# Nanobody variants against a PadR-family protein

The target is a transcription regulator PadR N-terminal domain-containing protein from the Terrabacteria group.

Target sequence: MDSQLKRGLVEYCVLANLAEGDSYGYEIVKSISKLMPITESTLYPILKRLEQQQKVKTYSKEHNGRLRKYYRITGEGRNSIADFLVSWGEVEKIHQYIKGSVENG

Starting nanobody, numbered sequentially along its chain: EVQLVESGGGVVQPGGSLRLSCAASGFTISTSAMYWYRQAAGIERELIARIYVTGSTFYVDSVKGRFTISRDNSENTMYLQMNSLRAEDTGLYYCAKQSLLQALFGLPRIWGQGTLVTVSS

This is the structural model for those sequences.
């Protein structure tokens, strides 16, 4: 997968993961790595950008006796997911058309 | 070809109102995220408002409550209603588009030519 496309898609995967509940960096990496390999060094610039765009917020919380930086999706972040799903629907229509042509031929 | 043409700029007193238009051709405005930017003299363009494909909107704090972005799909036109204008709102106003695919592939936004708004007492 093209590296620029991968970074763009990972951004939406991060938002979707946080839509299921607040999380922290290591846990997010672990979850998204099930779909595609990423590292913390790849993730943190994406999280910083999402925070700057007001799509996520951060807070600190004690976890096993340590303060950890948690991430929470915002309303703007949820709007971004909804926009992705509607827009991706057009891509899916094209994919189904192409798939139908191959299967019928 | 994709084109955006802004109009509706002019001179207005502080506290006044203007309505900007962004007429789109070469694509359907409801299929793309659309943006308003402004540029004061000697400063980089700044985002002021965004409307998503879903119709959801975003505003920067400096214009929230005063400006309203909207679109009319039958006219293929986006609008910016600007109320309670201040001297600081003076600048060139640009509309822009960026679809999901443009964003994912890192393609640049498509820009209009700009329309001038001057708020002076």
């Amino acid at each position: 997968m093209d590296s620029q496309l991968k970074r763009g898609l990972v951004e939406y995967c991060v938002l979707a993961n946080l839509a299921e509940g607040d999380s922290y960096g290591y846990e997010i990496v672990k979850s998204i790595s099930k779909l595609m390999p990423i590292t913390e060094s790849t993730l943190y610039p994406i999280l910083k950008r999402l925070e700057q765009q007001q799509k996520v917020k951060t807070y600190s919380k004690e976890h096993n006796g340590r303060l950890r930086k948690y991430y929470r999706i915002t309303g703007e972040g949820r709007n971004s997911i909804a926009d992705f799903l509607v827009s991706w629907g057009e891509v899916e229509k094209i994919h189904q058309y192409i798939k139908g042509s191959v299967e019928n031929g | 070809e994709v084109q955006l043409v802004e109009s509706g700029g002019g001179v207005v007193q502080p506290g006044g109102s203007l309505r900007l238009s962004c007429a789109a051709s070469g694509f359907t405005i409801s299929t793309s995220a659309m943006y308003w930017y402004r540029q004061a003299a000697g400063i980089e363009r700044e985002l002021i408002a965004r409307i998503y494909v879903t119709g959801s909107t975003f505003y920067v704090d400096s214009v929230k409550g005063r400006f309203t972005i909207s679109r009319d799909n039958s006219e293929n036109t986006m609008y910016l209603q600007m109320n309670s204008l201040r001297a600081e709102d003076t600048g060139l106003y640009y509309c822009a588009k960026q679809s999901l695919l443009q964003a994912l592939f890192g393609l640049p936004r498509i820009w209009g030519q700009g329309t001038l708004v001057t708020v002076s007492s």

All structures and binding changes here are computational predictions, not experimental observations.

## 1. Candidate T54Y

Problem: Is the binder mutation T54Y harmful or helpful?

Solution: Harmful, the prediction says. In the binder's CDR2 loop, T54 rests against target A82, and with tyrosine there, no reliable bound arrangement emerges. The ring may be too bulky for a spot that suits a small side chain. The starting sequence remains the working design.

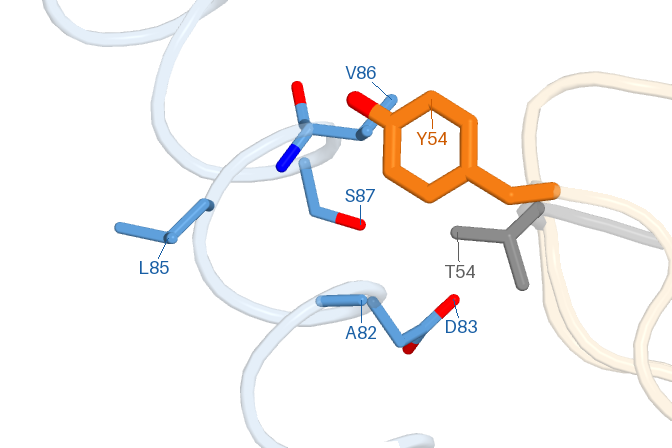
T54Y laid onto the earlier design's pose near target A82, D83 and V86, with the old side chain gray, the new one orange and target residues blue. The close-ups each come from a single predicted structure, whose polar contacts are dashed; the text goes by what most predictions agree on, which may be fewer bonds.

## 2. Candidate S56T

Problem: What's the likely effect of S56T?

Solution: Likely no real change in predicted binding. Serine and threonine at this CDR2 position both lie against target N79. Threonine keeps the hydroxyl and adds a methyl group, which seems to be tolerated without contributing anything. The working design keeps S56.

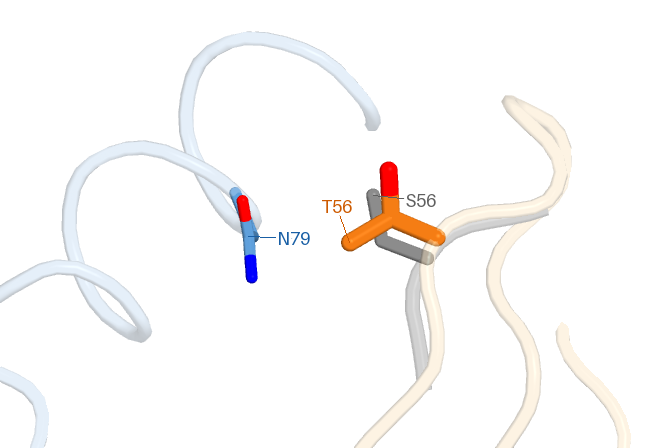
S56T beside target N79.

## 3. Candidate F58D

Problem: Should the F58D variant bind worse than the working design?

Solution: Yes, it is expected to bind worse. F58 in CDR2 only grazes target Q54 and E76, yet the aspartate variant cannot be placed with confidence. Plausibly, losing the ring removes useful surface, while the new negative charge is repelled by E76. F58 stays.

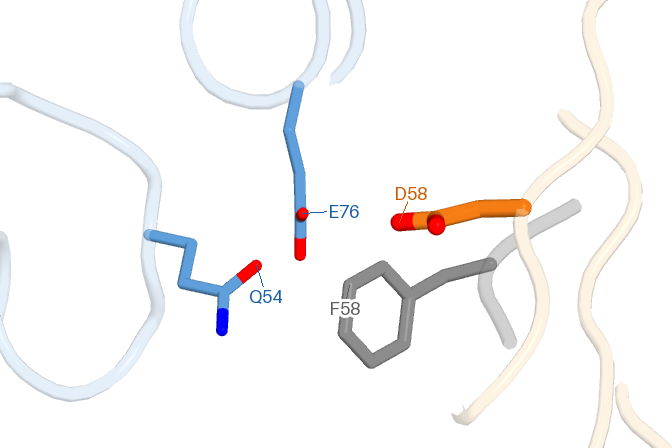
F58D with target Q54 and E76.

## 4. Candidate F105L

Problem: Is binding lost with F105L?

Solution: No, a gain is predicted. F105, in the CDR3 loop, brushes target Q4 and L5, whereas leucine brushes only Q4. A smaller hydrophobic side chain may fit this edge of the interface more easily, but no new contact explains the gain. F105L enters the working design.

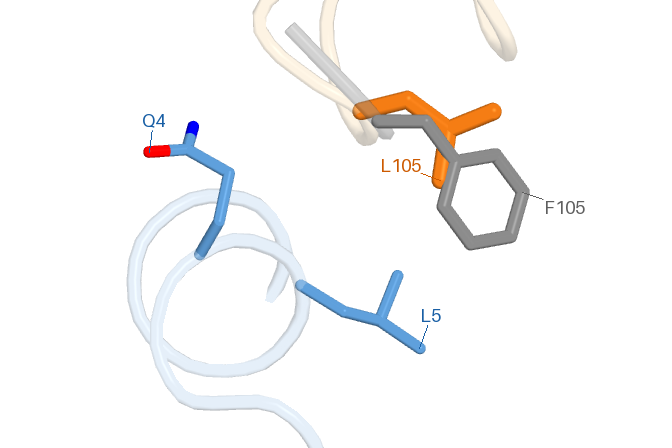
F105L near target Q4 and L5.

## 5. Candidate L104T

Problem: Can you tell whether L104T makes this a weaker binder?

Solution: Yes, it is predicted to be much weaker. L104 in CDR3 nestles against target L5, G8, L9 and Y12, and the threonine variant has no convincing placement. Because glycine lacks a side chain, G8 probably leaves a hollow on the helix that leucine fills and the shorter, more polar threonine cannot. L104 is retained.

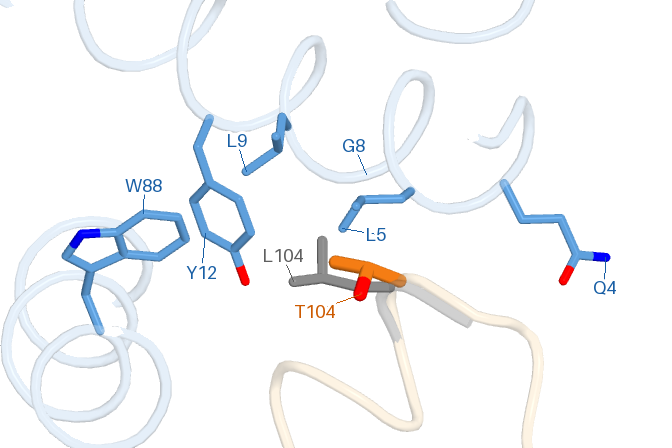
L104T among target L5, G8, L9 and Y12.

## 6. Candidate R50N

Problem: Does R50N harm or help?

Solution: It helps, according to the prediction. R50 in CDR2 forms a salt bridge with target E76, while asparagine hardly reaches that residue, so the contacts alone do not explain the improvement. One possibility is that immobilizing a long, charged arginine and stripping away its water costs more than the bridge returns. R50N is carried forward alongside F105L.

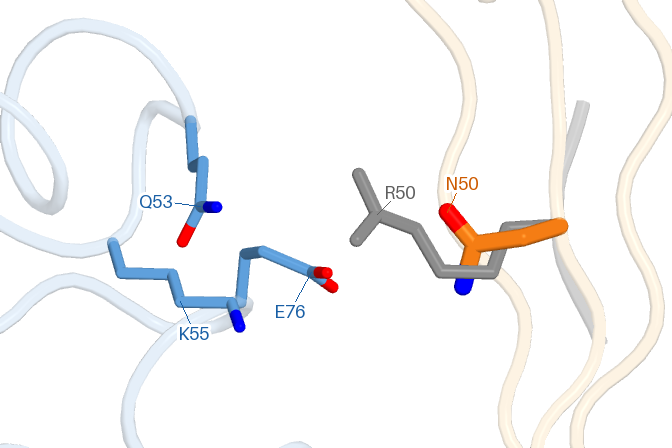
R50N with target Q53, K55 and E76.

## 7. Candidate L104Y

Problem: What is L104Y likely to do?

Solution: A large loss in binding is predicted. Binder L104 sits against target L5, G8 and L9, and tyrosine leaves the complex without a dependable structure. Threonine has already fared badly, and going larger is no remedy: a rigid ring with a polar tip probably matches this nonpolar patch poorly. The working design is unchanged.

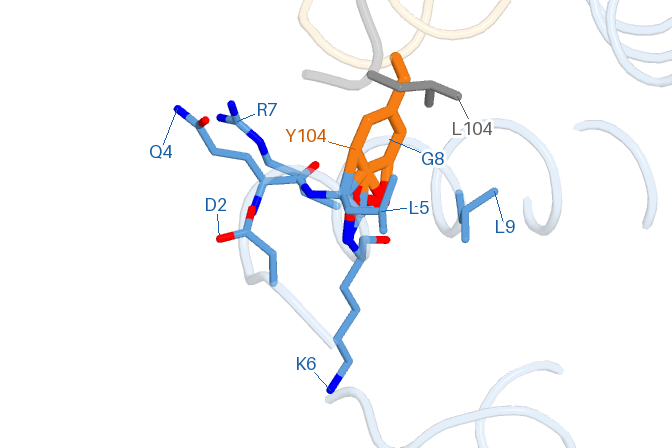
L104Y beside target Q4, L5, G8 and L9.

## 8. Candidate L104H

Problem: Would you expect L104H to bind worse than the working design?

Solution: Yes, far worse in the prediction. Leucine's fit against target L5, G8 and L9 again gives way to an uncertain placement. All three replacements bring polar atoms and a different shape, which suggests that the patch needs both the greasiness and the outline of leucine. L104 stays.

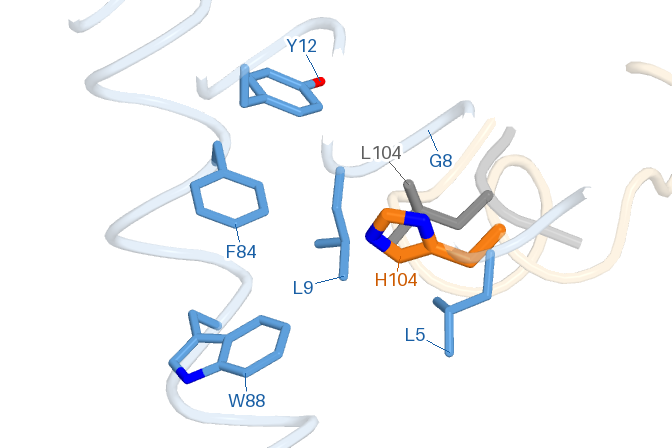
L104H among target L5, G8, L9, Y12 and W88.

## 9. Candidate Y52R

Problem: Does Y52R cost the design any binding?

Solution: Yes, predicted binding declines sharply. Y52 in CDR2 hydrogen-bonds to target E76 and lies against E76, N79 and D83. Arginine might seem a natural partner for two acidic residues, but it yields no trustworthy complex. Opposite charge apparently cannot stand in for a flat ring with a well-placed hydroxyl, and Y52 is kept.

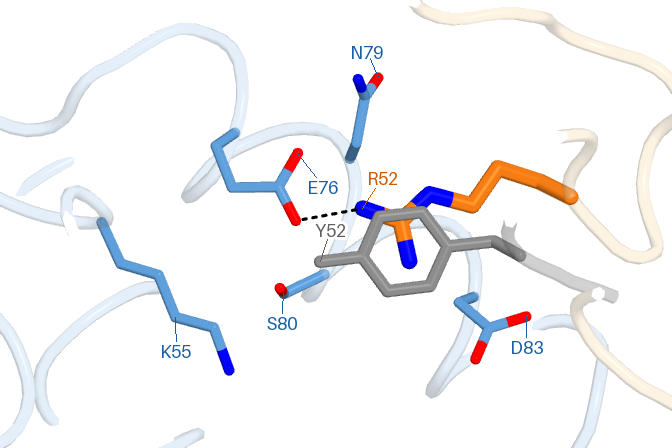
Y52R facing target E76, N79, S80 and D83.

## 10. Candidate Y52F

Problem: Might Y52F make the nanobody a weaker binder?

Solution: Yes, a far weaker one, as computed. Phenylalanine keeps the ring that meets target E76, N79 and D83, but lacks the hydroxyl that bonds to E76, and the variant cannot be positioned reliably. Since that group is the only difference, its hydrogen bond is probably important for seating the ring among these polar residues. Tyrosine remains.

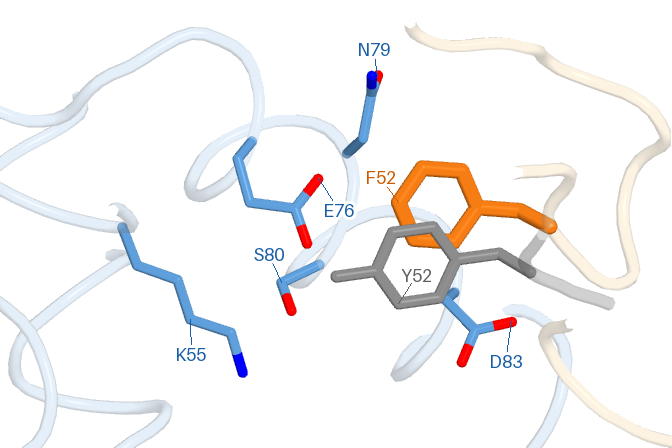
Y52F with target E76, N79, S80 and D83.

## 11. Candidate L100F

Problem: Is L100F harmful or helpful?

Solution: Harmful, by the model's estimate. L100 in CDR3 fits against target Y12, F84, S87 and W88, a largely aromatic cluster. Phenylalanine keeps the other partners but loses Y12, while binder L105 settles against target L5. That extra contact seems not to make up for a ring that fits the cluster less well than branched leucine. L100 is retained.

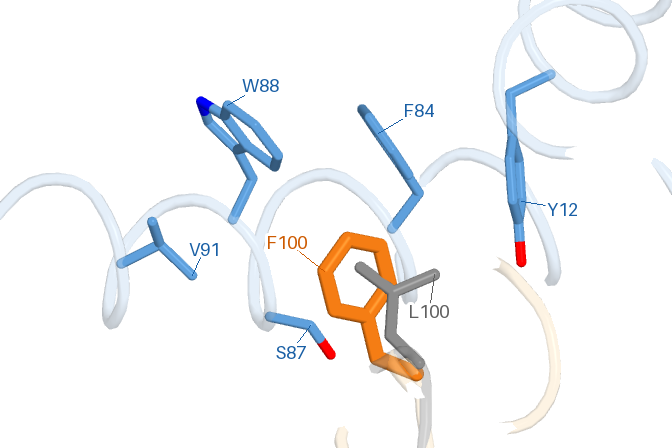
L100F among target Y12, F84, S87 and W88.

## 12. Candidate V53S

Problem: What effect is V53S likely to have?

Solution: Likely a loss in binding, as modelled. V53 in CDR2 hydrogen-bonds through its backbone to target D83. Serine preserves that bond and adds another through its side chain, while binder T54 trades its contact with target A82 for one with D83. The added bond may not repay the loss of valine's nonpolar bulk and the change next door. V53 stays.

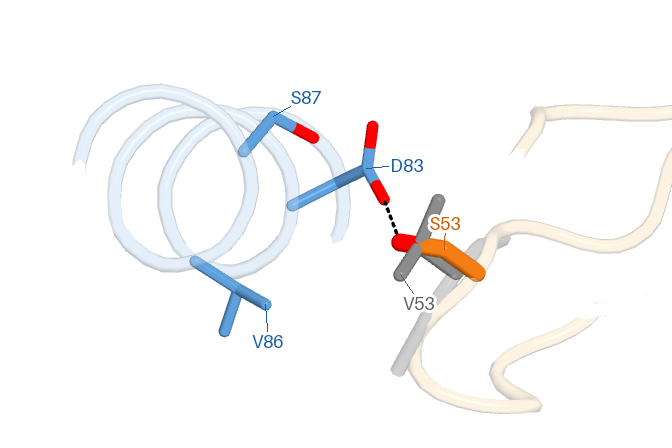
V53S near target D83, V86 and S87.

## 13. Candidate G106S

Problem: Set against the working design, should G106S bind worse?

Solution: Yes, it is predicted to bind worse. Glycine and serine at this CDR3 position both just skim target Q4, and the variant even adds contact between binder L104 and target Y12. The contacts therefore leave the loss unexplained, though glycine may permit a loop shape that serine strains. The working design keeps G106.

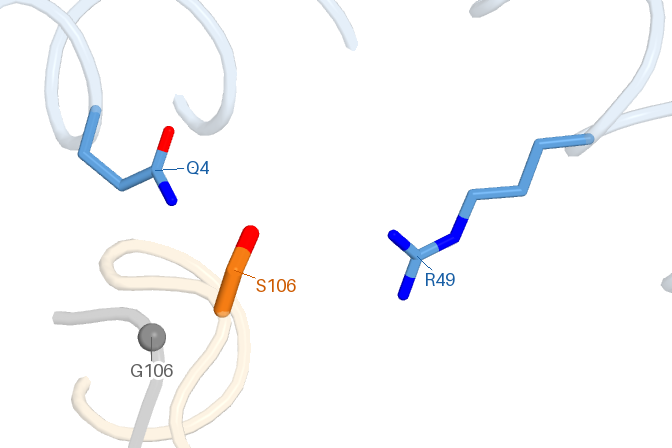
G106S with target Q4 and R49.

## 14. Candidate V53K

Problem: Is binding lost with V53K?

Solution: Yes, computed binding falls steeply. With valine, the binder's backbone bonds to target D83; with lysine, no credible bound structure is found. Although lysine could in principle pair with the aspartate, its long side chain may crowd a place where the backbone has to come close. The mutation is set aside.

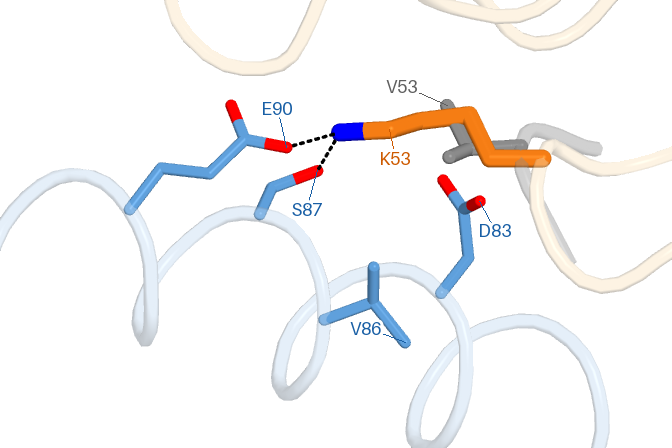
V53K beside target D83, V86, S87 and E90.

## 15. Candidate Y52N

Problem: Would you say that Y52N weakens the binder?

Solution: Yes, the prediction is a weaker binder. Asparagine still meets target N79 and D83 but gives up tyrosine's hydrogen bond and packing with E76, and the nanobody shifts. Binder L47 now meets target E76, binder N50 bonds to target N79, and binder V53 meets target V86. Meanwhile, binder T54, S56 and F58 lose their respective contacts with target A82, N79 and Q54.

This rearrangement may explain why asparagine costs less than arginine or phenylalanine. Y52 still ranks above them all and stays.

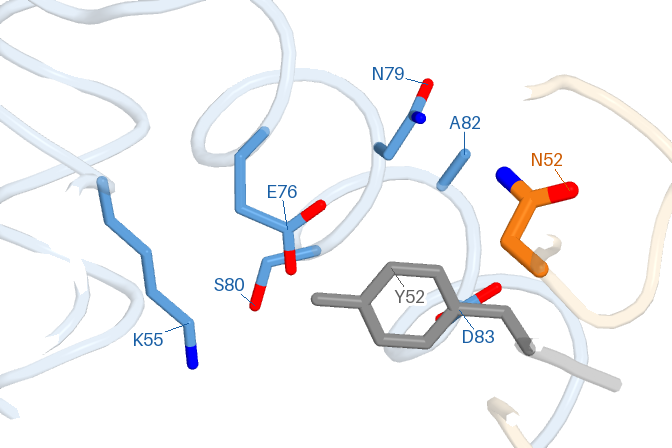
Y52N near target E76, N79, A82 and D83.

## 16. Candidate F58N

Problem: Does F58N hurt or help?

Solution: It hurts, the model suggests. In the current working design, F58 lies against both target Q54 and E76, whereas asparagine reaches only E76. Because a neutral replacement loses ground as aspartate does, charge repulsion is unlikely to be the whole story, and the ring's breadth probably matters. F58 is kept.

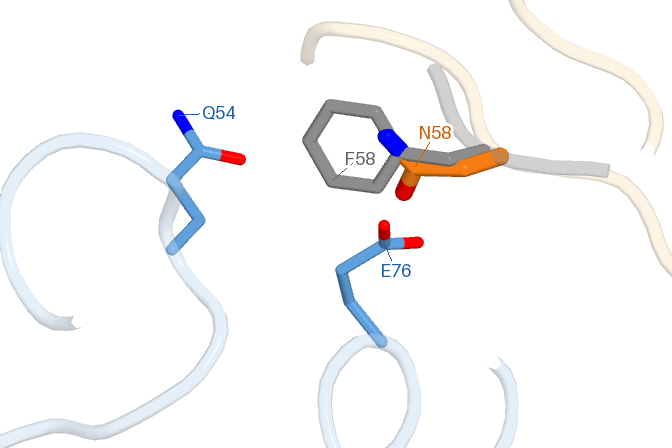
F58N beside target Q54 and E76.

## 17. Candidate V53H

Problem: What's the likely effect of V53H?

Solution: Likely a large drop in predicted binding. The valine design has its backbone bond to target D83, but the histidine variant's position is too uncertain to assign contacts. Taken with serine and lysine, this suggests a preference for a compact nonpolar residue, with large polar ones tolerated least. V53 remains.

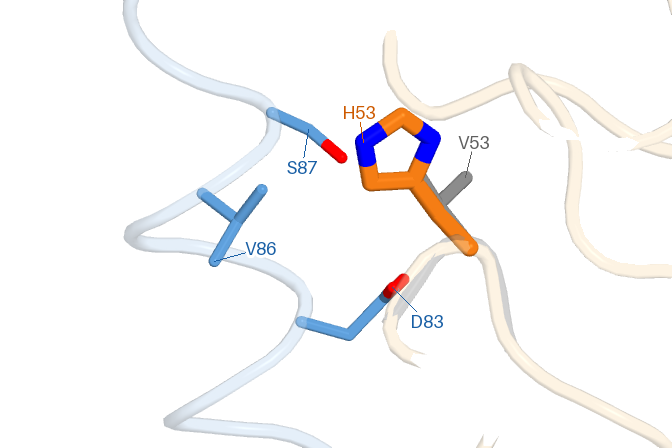
V53H with target D83, V86 and S87.

## 18. Candidate N50Y

Problem: Should the N50Y variant bind worse than the working design?

Solution: No, it is expected to bind better. Binder N50 scarcely touches target E76, whereas tyrosine both hydrogen-bonds to it and packs against it. Tyrosine plausibly supplies the reach that asparagine lacks, without the flexibility and charge that may make arginine costly. N50Y joins the working design.

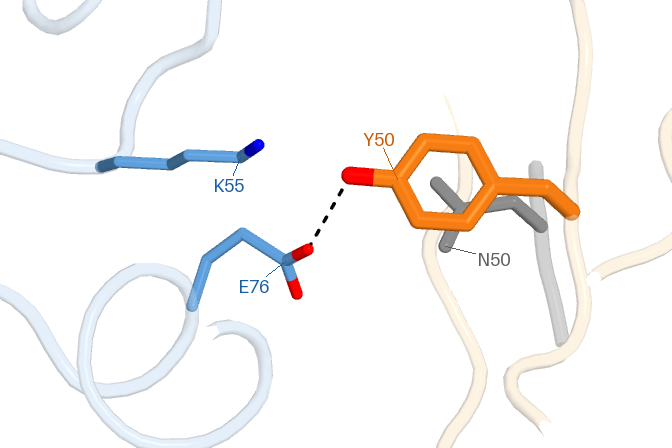
N50Y facing target K55 and E76.

## The resulting design

The best design overall is candidate 18, which differs from the start by F105L and by R50Y, reached through asparagine. It is predicted to bind far better than the starting nanobody, with moderate confidence in the modelled interface.

Final sequence: EVQLVESGGGVVQPGGSLRLSCAASGFTISTSAMYWYRQAAGIERELIAYIYVTGSTFYVDSVKGRFTISRDNSENTMYLQMNSLRAEDTGLYYCAKQSLLQALLGLPRIWGQGTLVTVSS

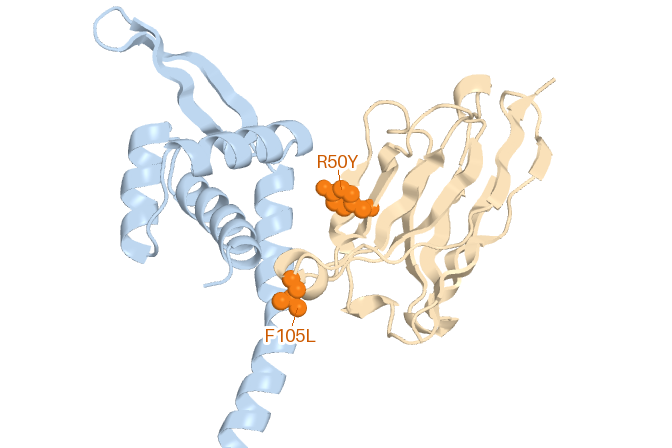
The whole final complex, with the target pale blue, the binder pale orange and the changed side chains, Y50 and L105, as orange spheres.

## What does this target want from a binder?

The predictions favor a binder that covers two mostly helical patches. On the hydrophobic patch, they favor leucines from CDR3: L104 against target L5, G8 and L9, and L100 against target Y12, F84, S87 and W88. Binder L101 also meets target V91, though no candidate tests it. At the rim, leucine is preferred to phenylalanine at binder position 105, and glycine to serine at 106.

On the more polar patch, they favor aromatic residues from CDR2. Y50 and Y52 both hydrogen-bond to target E76, while F58 spans target Q54 and E76. Compact residues complete the fit: V53 with its backbone bonded to target D83, T54 against target A82 and V86, and serine or threonine at 56 against target N79.

The predictions argue against removing the hydroxyl of binder Y52, putting polar residues at 53 or 104, shrinking 58 to a small polar side chain, and introducing rings at 54 or 100. Nor do they reward simply matching the target's acidic residues with positive charge: arginine at 50 or 52 and lysine at 53 all rank below neutral side chains that appear to fit better.